# Shaping an antibody against the Erp1 GOLD domain

The target is the GOLD domain of Erp1, a protein of Saccharomyces cerevisiae. The site spans strands, loops and a helical stretch, and the binder is an antibody Fv.

Target sequence: RKCFHKELSKGTLFQATYKAQIYDDQLQNYRDAGAQDFGVLIDIEETFDDNHLVVHQKGSASGDLTFLASDSGEHKICIQPEAGGWLIKAKTKIDVEFQV

Starting design: VH: EVQLVESGGGLVQPGRSLRLSCTASGFSIDDAIMDWVRQAPGKGLEWVAEIFLWIDFFHTEYAESVKGRFTISRDDSKSIVYLQMNSLRTEDTALYYCTRLYVKITRSDIPIYFDVWGKGTTVTVSS VL: DIQMTQSPSSVSASVGDRVTITCRASQSISTFLNWYQQKPGKAPKLLIYKASNLQSGVPSRFSGSGSGTDFTLTISSLQPEDFASYFCQQNSGPRNTFGGGTKVEME

The two are predicted to dock like this:
Amino acid sequence: RKCFHKELSKGTLFQATYKAQIYDDQLQNYRDAGAQDFGVLIDIEETFDDNHLVVHQKGSASGDLTFLASDSGEHKICIQPEAGGWLIKAKTKIDVEFQV
Amino acid sequence: EVQLVESGGGLVQPGRSLRLSCTASGFSIDDAIMDWVRQAPGKGLEWVAEIFLWIDFFHTEYAESVKGRFTISRDDSKSIVYLQMNSLRTEDTALYYCTRLYVKITRSDIPIYFDVWGKGTTVTVSS
Amino acid sequence: DIQMTQSPSSVSASVGDRVTITCRASQSISTFLNWYQQKPGKAPKLLIYKASNLQSGVPSRFSGSGSGTDFTLTISSLQPEDFASYFCQQNSGPRNTFGGGTKVEME
């Protein structure tokens, strides 16, 4: 689970792009996982409001996230893999680009 | 040479705490999946806990019998894996092995098994 | 958690005997099952990975079979060094689990 803290003003349009990959030992490099077996769970909480969950979203291994902040304050944005069984143990790289 | 060496076992009373250490040499634990497996006297093997670095923080798993009481952690700079054991019970009496889970991911084959074991450290929980 | 039921818990056998040990998973684990041998005072040693793949250096008298929920370890002709305990272990899920073990002892 990878988490970031961002201070957002009310009415701010938060945007992020993300891409998750797994390491393939035959290729000796990262590759995209099969979409049906590997995805991500994205949570956004308002830490100033008792960690109130405002986004709970499942996504594919890569994608976009858009969120409009309804209140000013610190937000906690977490991304974690949602992978079946043993695949959680694959070496994983997630690239995230935030645009606020 | 790949080695795992456990330490920190001993005799403790129920309800007390103990911390086990596992020192790794011959490989980097940064990329490794590390586990604790225990064996009560005259009994079978019981998986206890696992830790690996997932992206930039440690992912951990626990057997239900120890969840909430035991904590696995590691210090990569020292090549050490820890098992903090709190609220010990007599049923926690066992030889505790540190072990490495080998994982190889390809499109055609996914071998996953415990490939390196230490000699174990003994924990005895007795009044 | 995936429960592993291993049988028998013990077997008495003589050198030359064929020994069969079974392991049953509470849900399908595909072929994600390993077999280990453990001698007294020693750490476990891998024999078979992914149900049927013989580890390097393991004698060919050891074989594994099965998929899904039912798995078998067979020793085709028991040797004196094969008196030991044997464990199956699954890693299909995120948590690993072992069977209860089978002690193979001299008759």
């Amino acid at each position: 689970r990878k988490c970031f803290h961002k201070e957002l003003s009310k009415g701010t349009l938060f945007q992020a792009t993300y891409k998750a990959q797994i390491y393939d030992d035959q290729l000796q490099n990262y590759r995209d996982a099969g979409a049906q077996d590997f995805g991500v769970l994205i949570d956004i909480e308002e830490t100033f409001d008792d960690n109130h969950l405002v986004v709970h979203q499942k996504g594919s291994a890569s994608g976009d996230l858009t969120f409009l902040a309804s209140d000013s304050g610190e937000h906690k944005i977490c991304i974690q893999p949602e992978a079946g069984g043993w695949l959680i143990k694959a070496k994983t790289k997630i690239d995230v680009e935030f645009q606020v | 040479e790949v080695q795992l060496v456990e330490s920190g076992g001993g005799l403790v009373q129920p309800g007390r705490s103990l911390r086990l250490s596992c020192t790794a040499s011959g490989f980097s634990i940064d990329d490794a999946i590390m586990d604790w497996v225990r064996q009560a006297p005259g009994k079978g093997l019981e998986w206890v806990a696992e830790i690996f670095l997932w992206i930039d923080f440690f992912h951990t798993e626990y057997a239900e019998s120890v969840k909430g009481r035991f904590t696995i952690s590691r210090d990569d700079s020292k090549s050490i894996v820890y098992l903090q054991m709190n609220s010990l019970r007599t049923e926690d009496t066992a030889l505790y092995y540190c072990t490495r889970l080998y994982v190889k991911i390809t499109r055609s084959d996914i071998p996953i098994y415990f490939d390196v074991w230490g000699k174990g450290t003994t924990v005895t929980v007795s009044s | 958690d995936i429960q592993m039921t291993q049988s028998p818990s013990s077997v008495s056998a003589s050198v030359g005997d064929r020994v069969t040990i079974t392991c049953r998973a509470s849900q399908s684990i595909s072929t994600f099952l390993n077999w280990y041998q453990q001698k007294p005072g020693k750490a476990p040693k891998l024999l078979i990975y992914k149900a049927s793949n013989l580890q390097s250096g393991v004698p060919s008298r050891f074989s594994g079979s099965g998929s899904g929920t039912d798995f078998t370890l067979t020793i085709s002709s028991l040797q004196p060094e094969d008196f030991a305990s044997y464990f199956c272990q699954q890693n299909s899920g995120p948590r690993n689990t072992f069977g209860g073990g089978t002690k193979v002892e001299m008759e």

Binder residues carry H: (heavy chain) or L: (light chain), target residues have no prefix, and numbering is sequential along each chain. All structures and outcomes here are computed, not measured.

## H:Tyr57, H:Leu112 and L:Tyr92

This variant puts tyrosine in place of H:Phe57, leucine in place of H:Ile112 and tyrosine in place of L:Ser92. The phenylalanine touches Arg1, and the other originals meet Trp86. Does it retain less affinity than the starting design?

Yes, far less is predicted. No reliable pose emerges to show why.

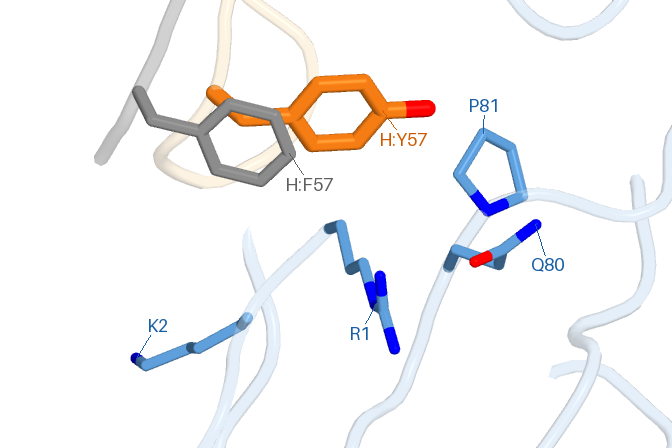
Tyrosine (new, orange) in place of H:Phe57 (old, gray), with target residues Arg1, Lys2 and Pro81 (blue). The close-ups each come from a single predicted structure, whose polar contacts are dashed; the description keeps to bonds found in a majority of the models.

## H:Asp50, H:Asp52 and H:Phe54

H:Glu50 forms a salt bridge with Lys89, H:Phe52 lies against Ile88 and Lys89, and H:Trp54 meets Pro81 and Thr92. Might you tell me whether aspartate in place of the first two, with phenylalanine in place of the third, makes a weaker binder?

Yes, a far weaker one is predicted, with no trustworthy pose. Charge beside nonpolar Ile88 may contribute.

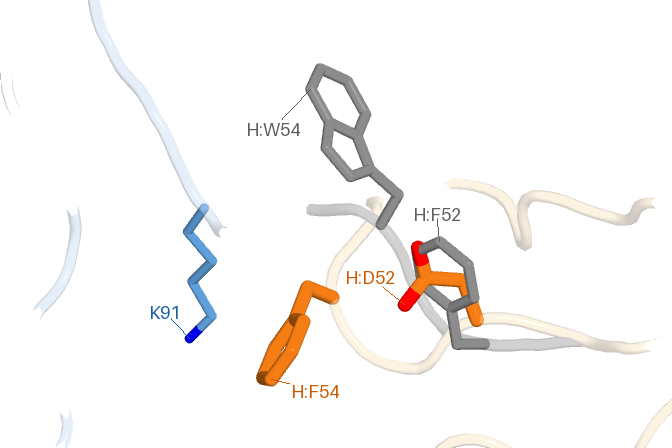
Phenylalanine in place of H:Trp54 and aspartate in place of H:Phe52, with Lys91, the old binder overlaid on the new pose.

## H:Leu103

H:Val103 only grazes Asp25. Weaker or stronger: the binder with leucine in its place?

Stronger, by prediction, and it becomes the running best. Leucine nestles against Trp86, Lys89 and Ala90, so its extra length probably fills a nonpolar gap. Elsewhere, H:Asp56 gains a salt bridge with Lys2.

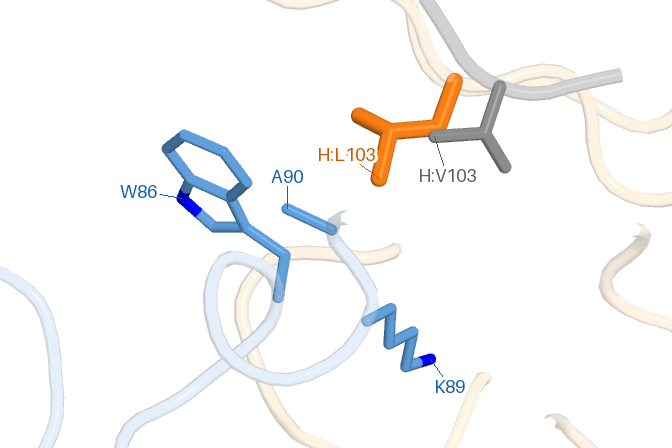
Leucine in place of H:Val103, with Trp86, Lys89 and Ala90.

## H:Arg54, H:Gly57 and H:Gly107

H:Trp54 now rests on a patch including Phe38, Pro81 and Ile88, H:Phe57 touches Arg1 and Lys2, and H:Arg107's backbone hydrogen-bonds to Gln26. If I may ask, does arginine in place of the first, with glycine in place of the others, reduce the hold?

Yes, the predicted hold is greatly reduced. Losing two aromatic rings may be responsible, though no dependable pose supports this.

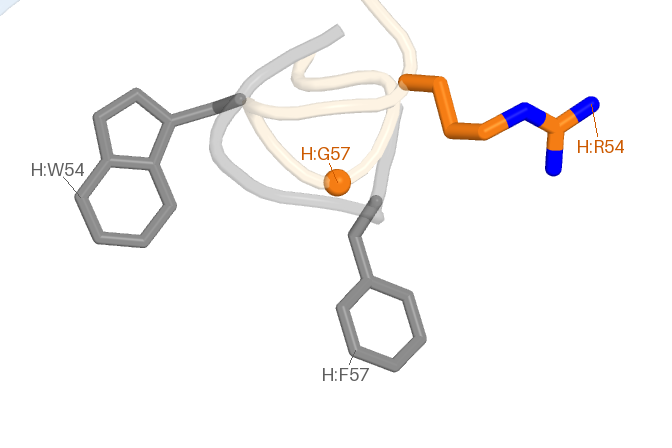
Arginine in place of H:Trp54 and glycine in place of H:Phe57, the old binder overlaid on the new pose.

## H:Asp103

H:Leu103 touches Trp86, Lys89 and Ala90. With aspartate in its place, does the variant retain less affinity than the running best?

Yes, it is predicted to retain less. Aspartate merely brushes Lys89 despite their opposite charges, suggesting that this spot rewards nonpolar reach.

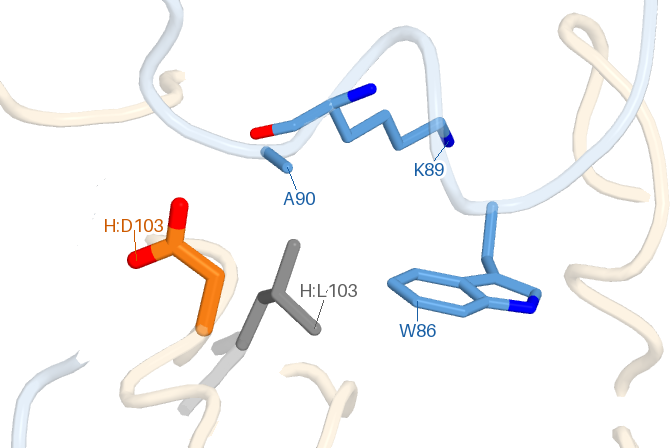
Aspartate in place of H:Leu103, with Trp86, Lys89 and Ala90.

## H:Glu57, H:Thr105 and L:Trp92

Here glutamate stands in place of H:Phe57, threonine in place of H:Ile105 and tryptophan in place of L:Ser92. The phenylalanine touches Arg1 and Lys2; the isoleucine meets Asp25, Gln26, Trp86 and Ala90; the serine hydrogen-bonds to Trp86's backbone. Could you tell me whether this makes a weaker binder?

Yes, a much weaker one is predicted. H:Glu57 finds no steady partner, H:Thr105 gains hydrogen bonds but leaves Trp86 and Ala90, and L:Trp92 spreads over Ala83 to Trp86. The added contacts apparently cannot offset the losses.

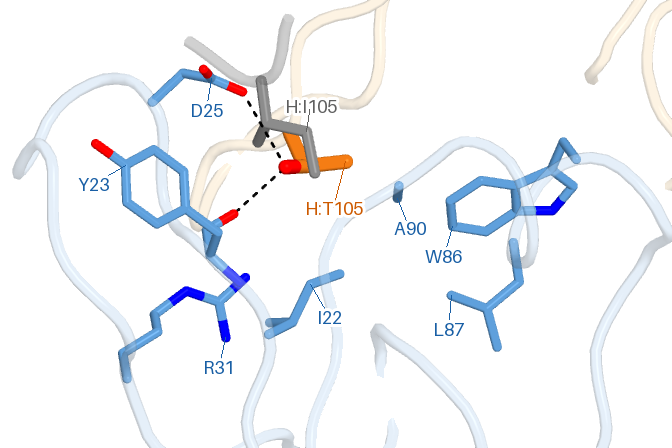
Threonine in place of H:Ile105, with Ile22, Tyr23, Asp25 and Trp86.

## H:Glu57, H:Leu112 and L:Trp92

H:Phe57 lies against Arg1 and Lys2, while H:Ile112 and L:Ser92 meet Trp86. Weaker or stronger: the binder with glutamate, leucine and tryptophan in their respective places?

Weaker, as modelled. Both H:Leu112 and L:Trp92 touch Trp86, but the binder shifts and H:Glu57 again lacks a partner. The milder setback hints that threonine is costly in the previous variant, though H:Leu112 also differs.

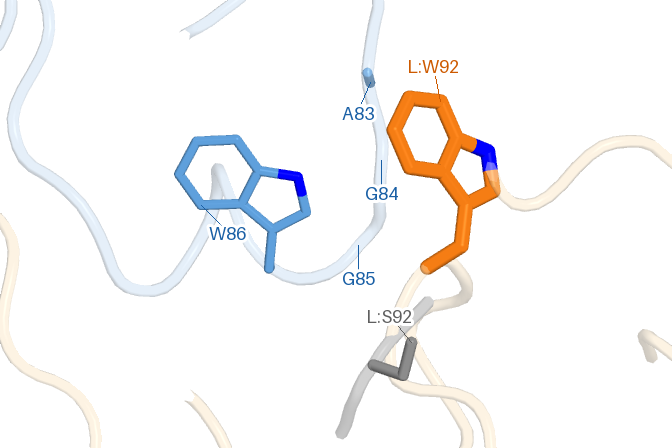
Tryptophan in place of L:Ser92, with Ala83, Gly84, Gly85 and Trp86.

## H:Glu57

I hope you don't mind my asking, but does glutamate alone in place of H:Phe57, the neighbor of Arg1 and Lys2, reduce the hold?

Yes, the computed hold is reduced. Glutamate scarcely reaches Arg1, and H:Ile55 loses Thr92, Lys93 and Ile94. A ring against these long side chains seems more useful than an opposite charge.

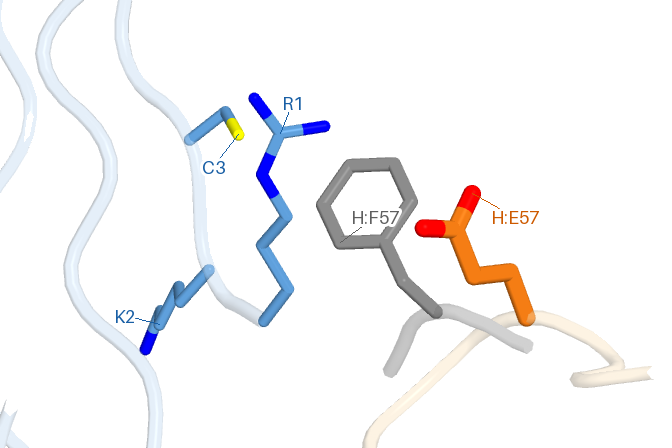
Glutamate in place of H:Phe57, with Arg1, Lys2 and Cys3.

## H:Met55, H:Phe103 and H:Asn107

Take methionine in place of H:Ile55, phenylalanine in place of H:Leu103 and asparagine in place of H:Arg107. The isoleucine touches Lys2 and Thr92 to Ile94; the leucine Trp86, Lys89 and Ala90; the arginine Gln26. Does this variant retain less affinity?

Yes, less is expected. H:Phe103 keeps leucine's partners and H:Asn107's backbone bonds to Asp24, but H:Met55 makes no lasting contact, a plausible though unisolated cause.

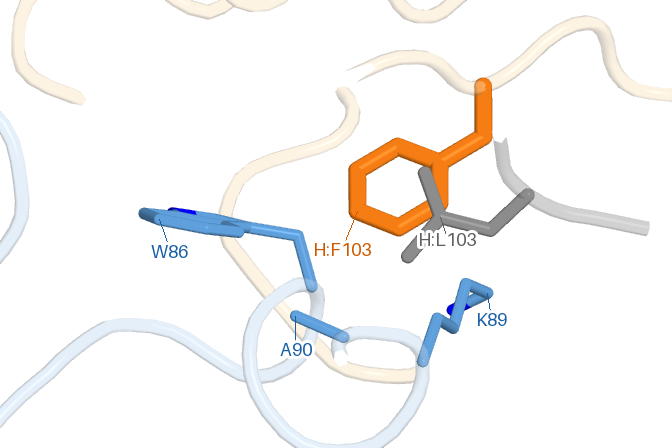
Phenylalanine in place of H:Leu103, with Trp86, Lys89 and Ala90.

## H:Tyr55

I wonder, does tyrosine in place of H:Ile55, which lies along Lys2 and Thr92 to Ile94, make a weaker binder?

Yes, a weaker one, by prediction. Tyrosine touches and hydrogen-bonds to Thr92 but gives up the other partners. A compact, branched side chain probably fits these strands better.

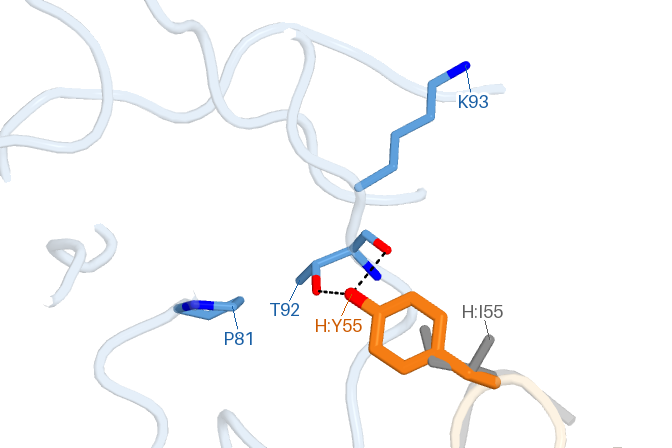
Tyrosine in place of H:Ile55, with Pro81, Thr92 and Lys93, the old binder overlaid on the new pose.

## H:Gly107, L:Val91 and L:Val94

The backbones of H:Arg107 and L:Pro94 hydrogen-bond to Gln26 and Lys89 respectively, while L:Asn91 skims Trp86. Weaker or stronger: the binder with glycine in place of the arginine and valine in place of both light-chain residues?

Stronger, as computed, and all three replacements carry forward. Both backbone bonds survive, L:Val91 still only skims Trp86, and L:Val94 reaches Ile88. That nonpolar contact may help, but no replacement can be credited alone.

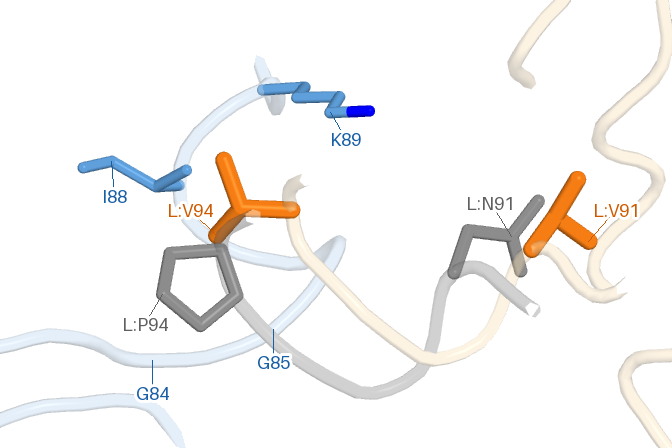
Valine in place of L:Pro94 and L:Asn91, with Gly85, Ile88 and Lys89.

## H:Trp31, H:Tyr50 and H:Tyr54

H:Asp31 and H:Glu50 form salt bridges with Lys91 and Lys89 respectively, and H:Trp54 touches Pro81 and Thr92. May I ask whether tryptophan in place of the first, with tyrosine in place of the others, reduces the hold?

No, the predicted hold becomes firmer, making this the running best. H:Trp31 lies against Lys91, H:Tyr50 against Lys89, and H:Tyr54 against Pro81, Ile88 and Thr92. Rings covering the lysines' hydrocarbon stems may outweigh the lost salt bridges, though the three effects cannot be separated.

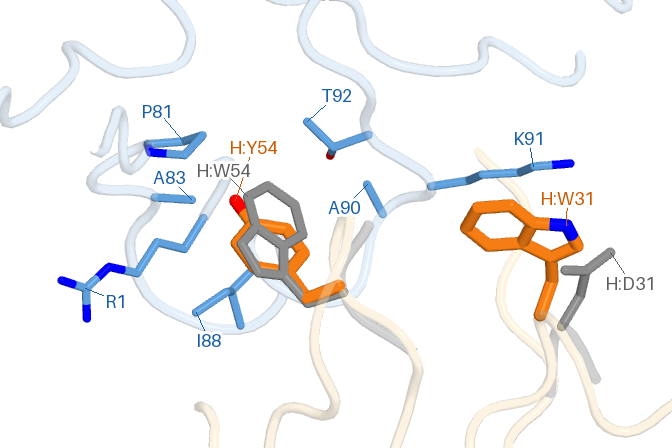
Tyrosine in place of H:Trp54 and tryptophan in place of H:Asp31, with Pro81, Ile88, Lys91 and Thr92.

## H:Ser30, H:Val105 and L:Leu94

Consider serine in place of H:Asp30, valine in place of H:Ile105 and leucine in place of L:Val94. H:Asp30 has no steady partner; H:Ile105 meets Asp25, Gln26 and Trp86; L:Val94 now meets Gly85 and Lys89. Does this variant retain less affinity?

Yes, far less is predicted. Contacts at H:Ser30 and L:Leu94 are unchanged, but H:Val105 trades Gln26 and Trp86 for Ile22 and Asp24. H:Trp31 and H:Tyr54 also lose contacts, suggesting a wider disturbance.

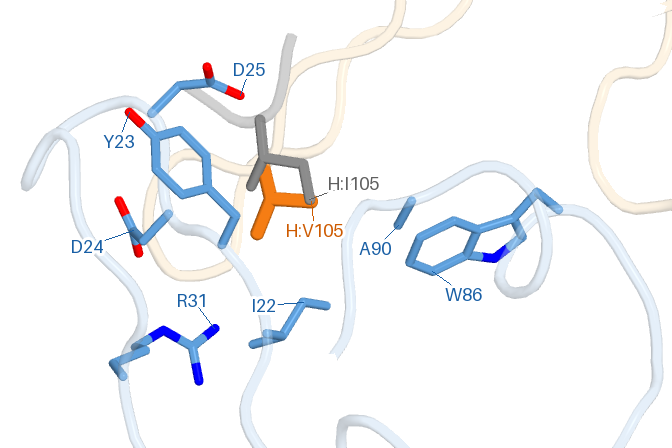
Valine in place of H:Ile105, with Ile22, Asp24, Asp25 and Trp86.

## H:Val105, H:Ser110 and L:Met92

H:Ile105, H:Ile110 and L:Ser92 all meet Trp86, and the first also bonds to Asp25 and Gln26. Might you tell me whether valine, serine and methionine in their respective places make a weaker binder?

Not weaker, just about equivalent by prediction, so the running best stays. H:Ser110 and L:Met92 keep Trp86, while H:Val105 retains Asp25 and touches Ala90. Valine alone therefore seems unlikely to explain the previous variant's fall.

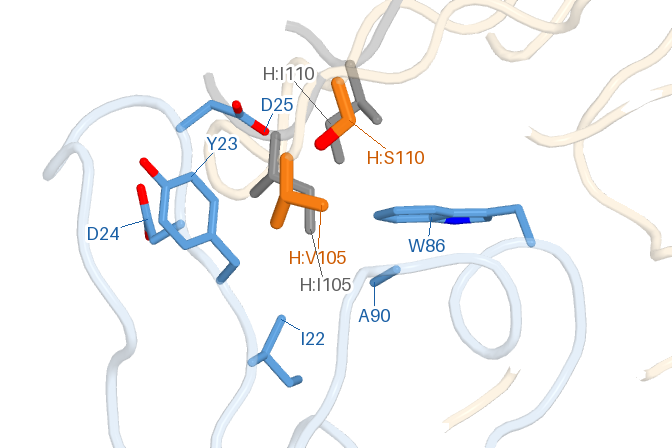
Valine in place of H:Ile105 and serine in place of H:Ile110, with Asp25, Trp86 and Ala90.

## What the predictions favor

The overall best carries H:Trp31, H:Tyr50, H:Tyr54, H:Leu103, H:Gly107, L:Val91 and L:Val94. It is predicted to bind far better than the start, with moderate confidence in its interface.

Final design: VH: EVQLVESGGGLVQPGRSLRLSCTASGFSIDWAIMDWVRQAPGKGLEWVAYIFLYIDFFHTEYAESVKGRFTISRDDSKSIVYLQMNSLRTEDTALYYCTRLYLKITGSDIPIYFDVWGKGTTVTVSS VL: DIQMTQSPSSVSASVGDRVTITCRASQSISTFLNWYQQKPGKAPKLLIYKASNLQSGVPSRFSGSGSGTDFTLTISSLQPEDFASYFCQQVSGVRNTFGGGTKVEME

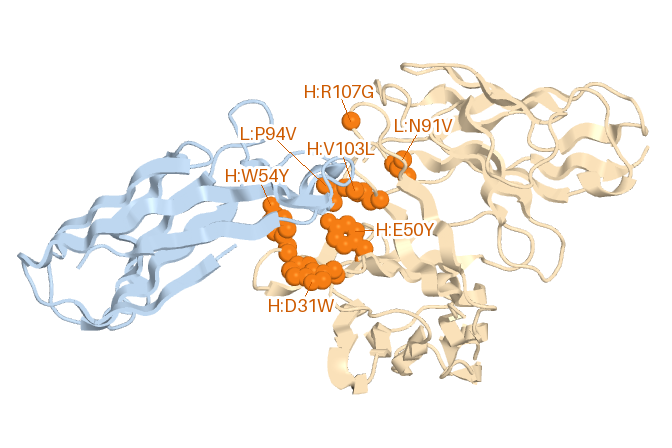
The final complex, target pale blue and binder pale orange, with side chains changed from the start as orange spheres.

The predictions favor nonpolar cover around Trp86, Ile88 and Lys89, with leucine at H:103 and aromatic rings at H:50, H:52 and H:54. They also favor rings at H:31 against Lys91 and at H:57 against Arg1, and branched isoleucine at H:55 against Thr92 and Ile94. Backbone hydrogen bonds tie H:Ile105 to Asp25 and Gln26, L:Ser92 to Trp86, and L:Val94 to Lys89.

They disfavor acidic side chains at H:57 and H:103, even with positive charges nearby, and tyrosine at H:55, where new hydrogen bonds appear not to repay the lost packing.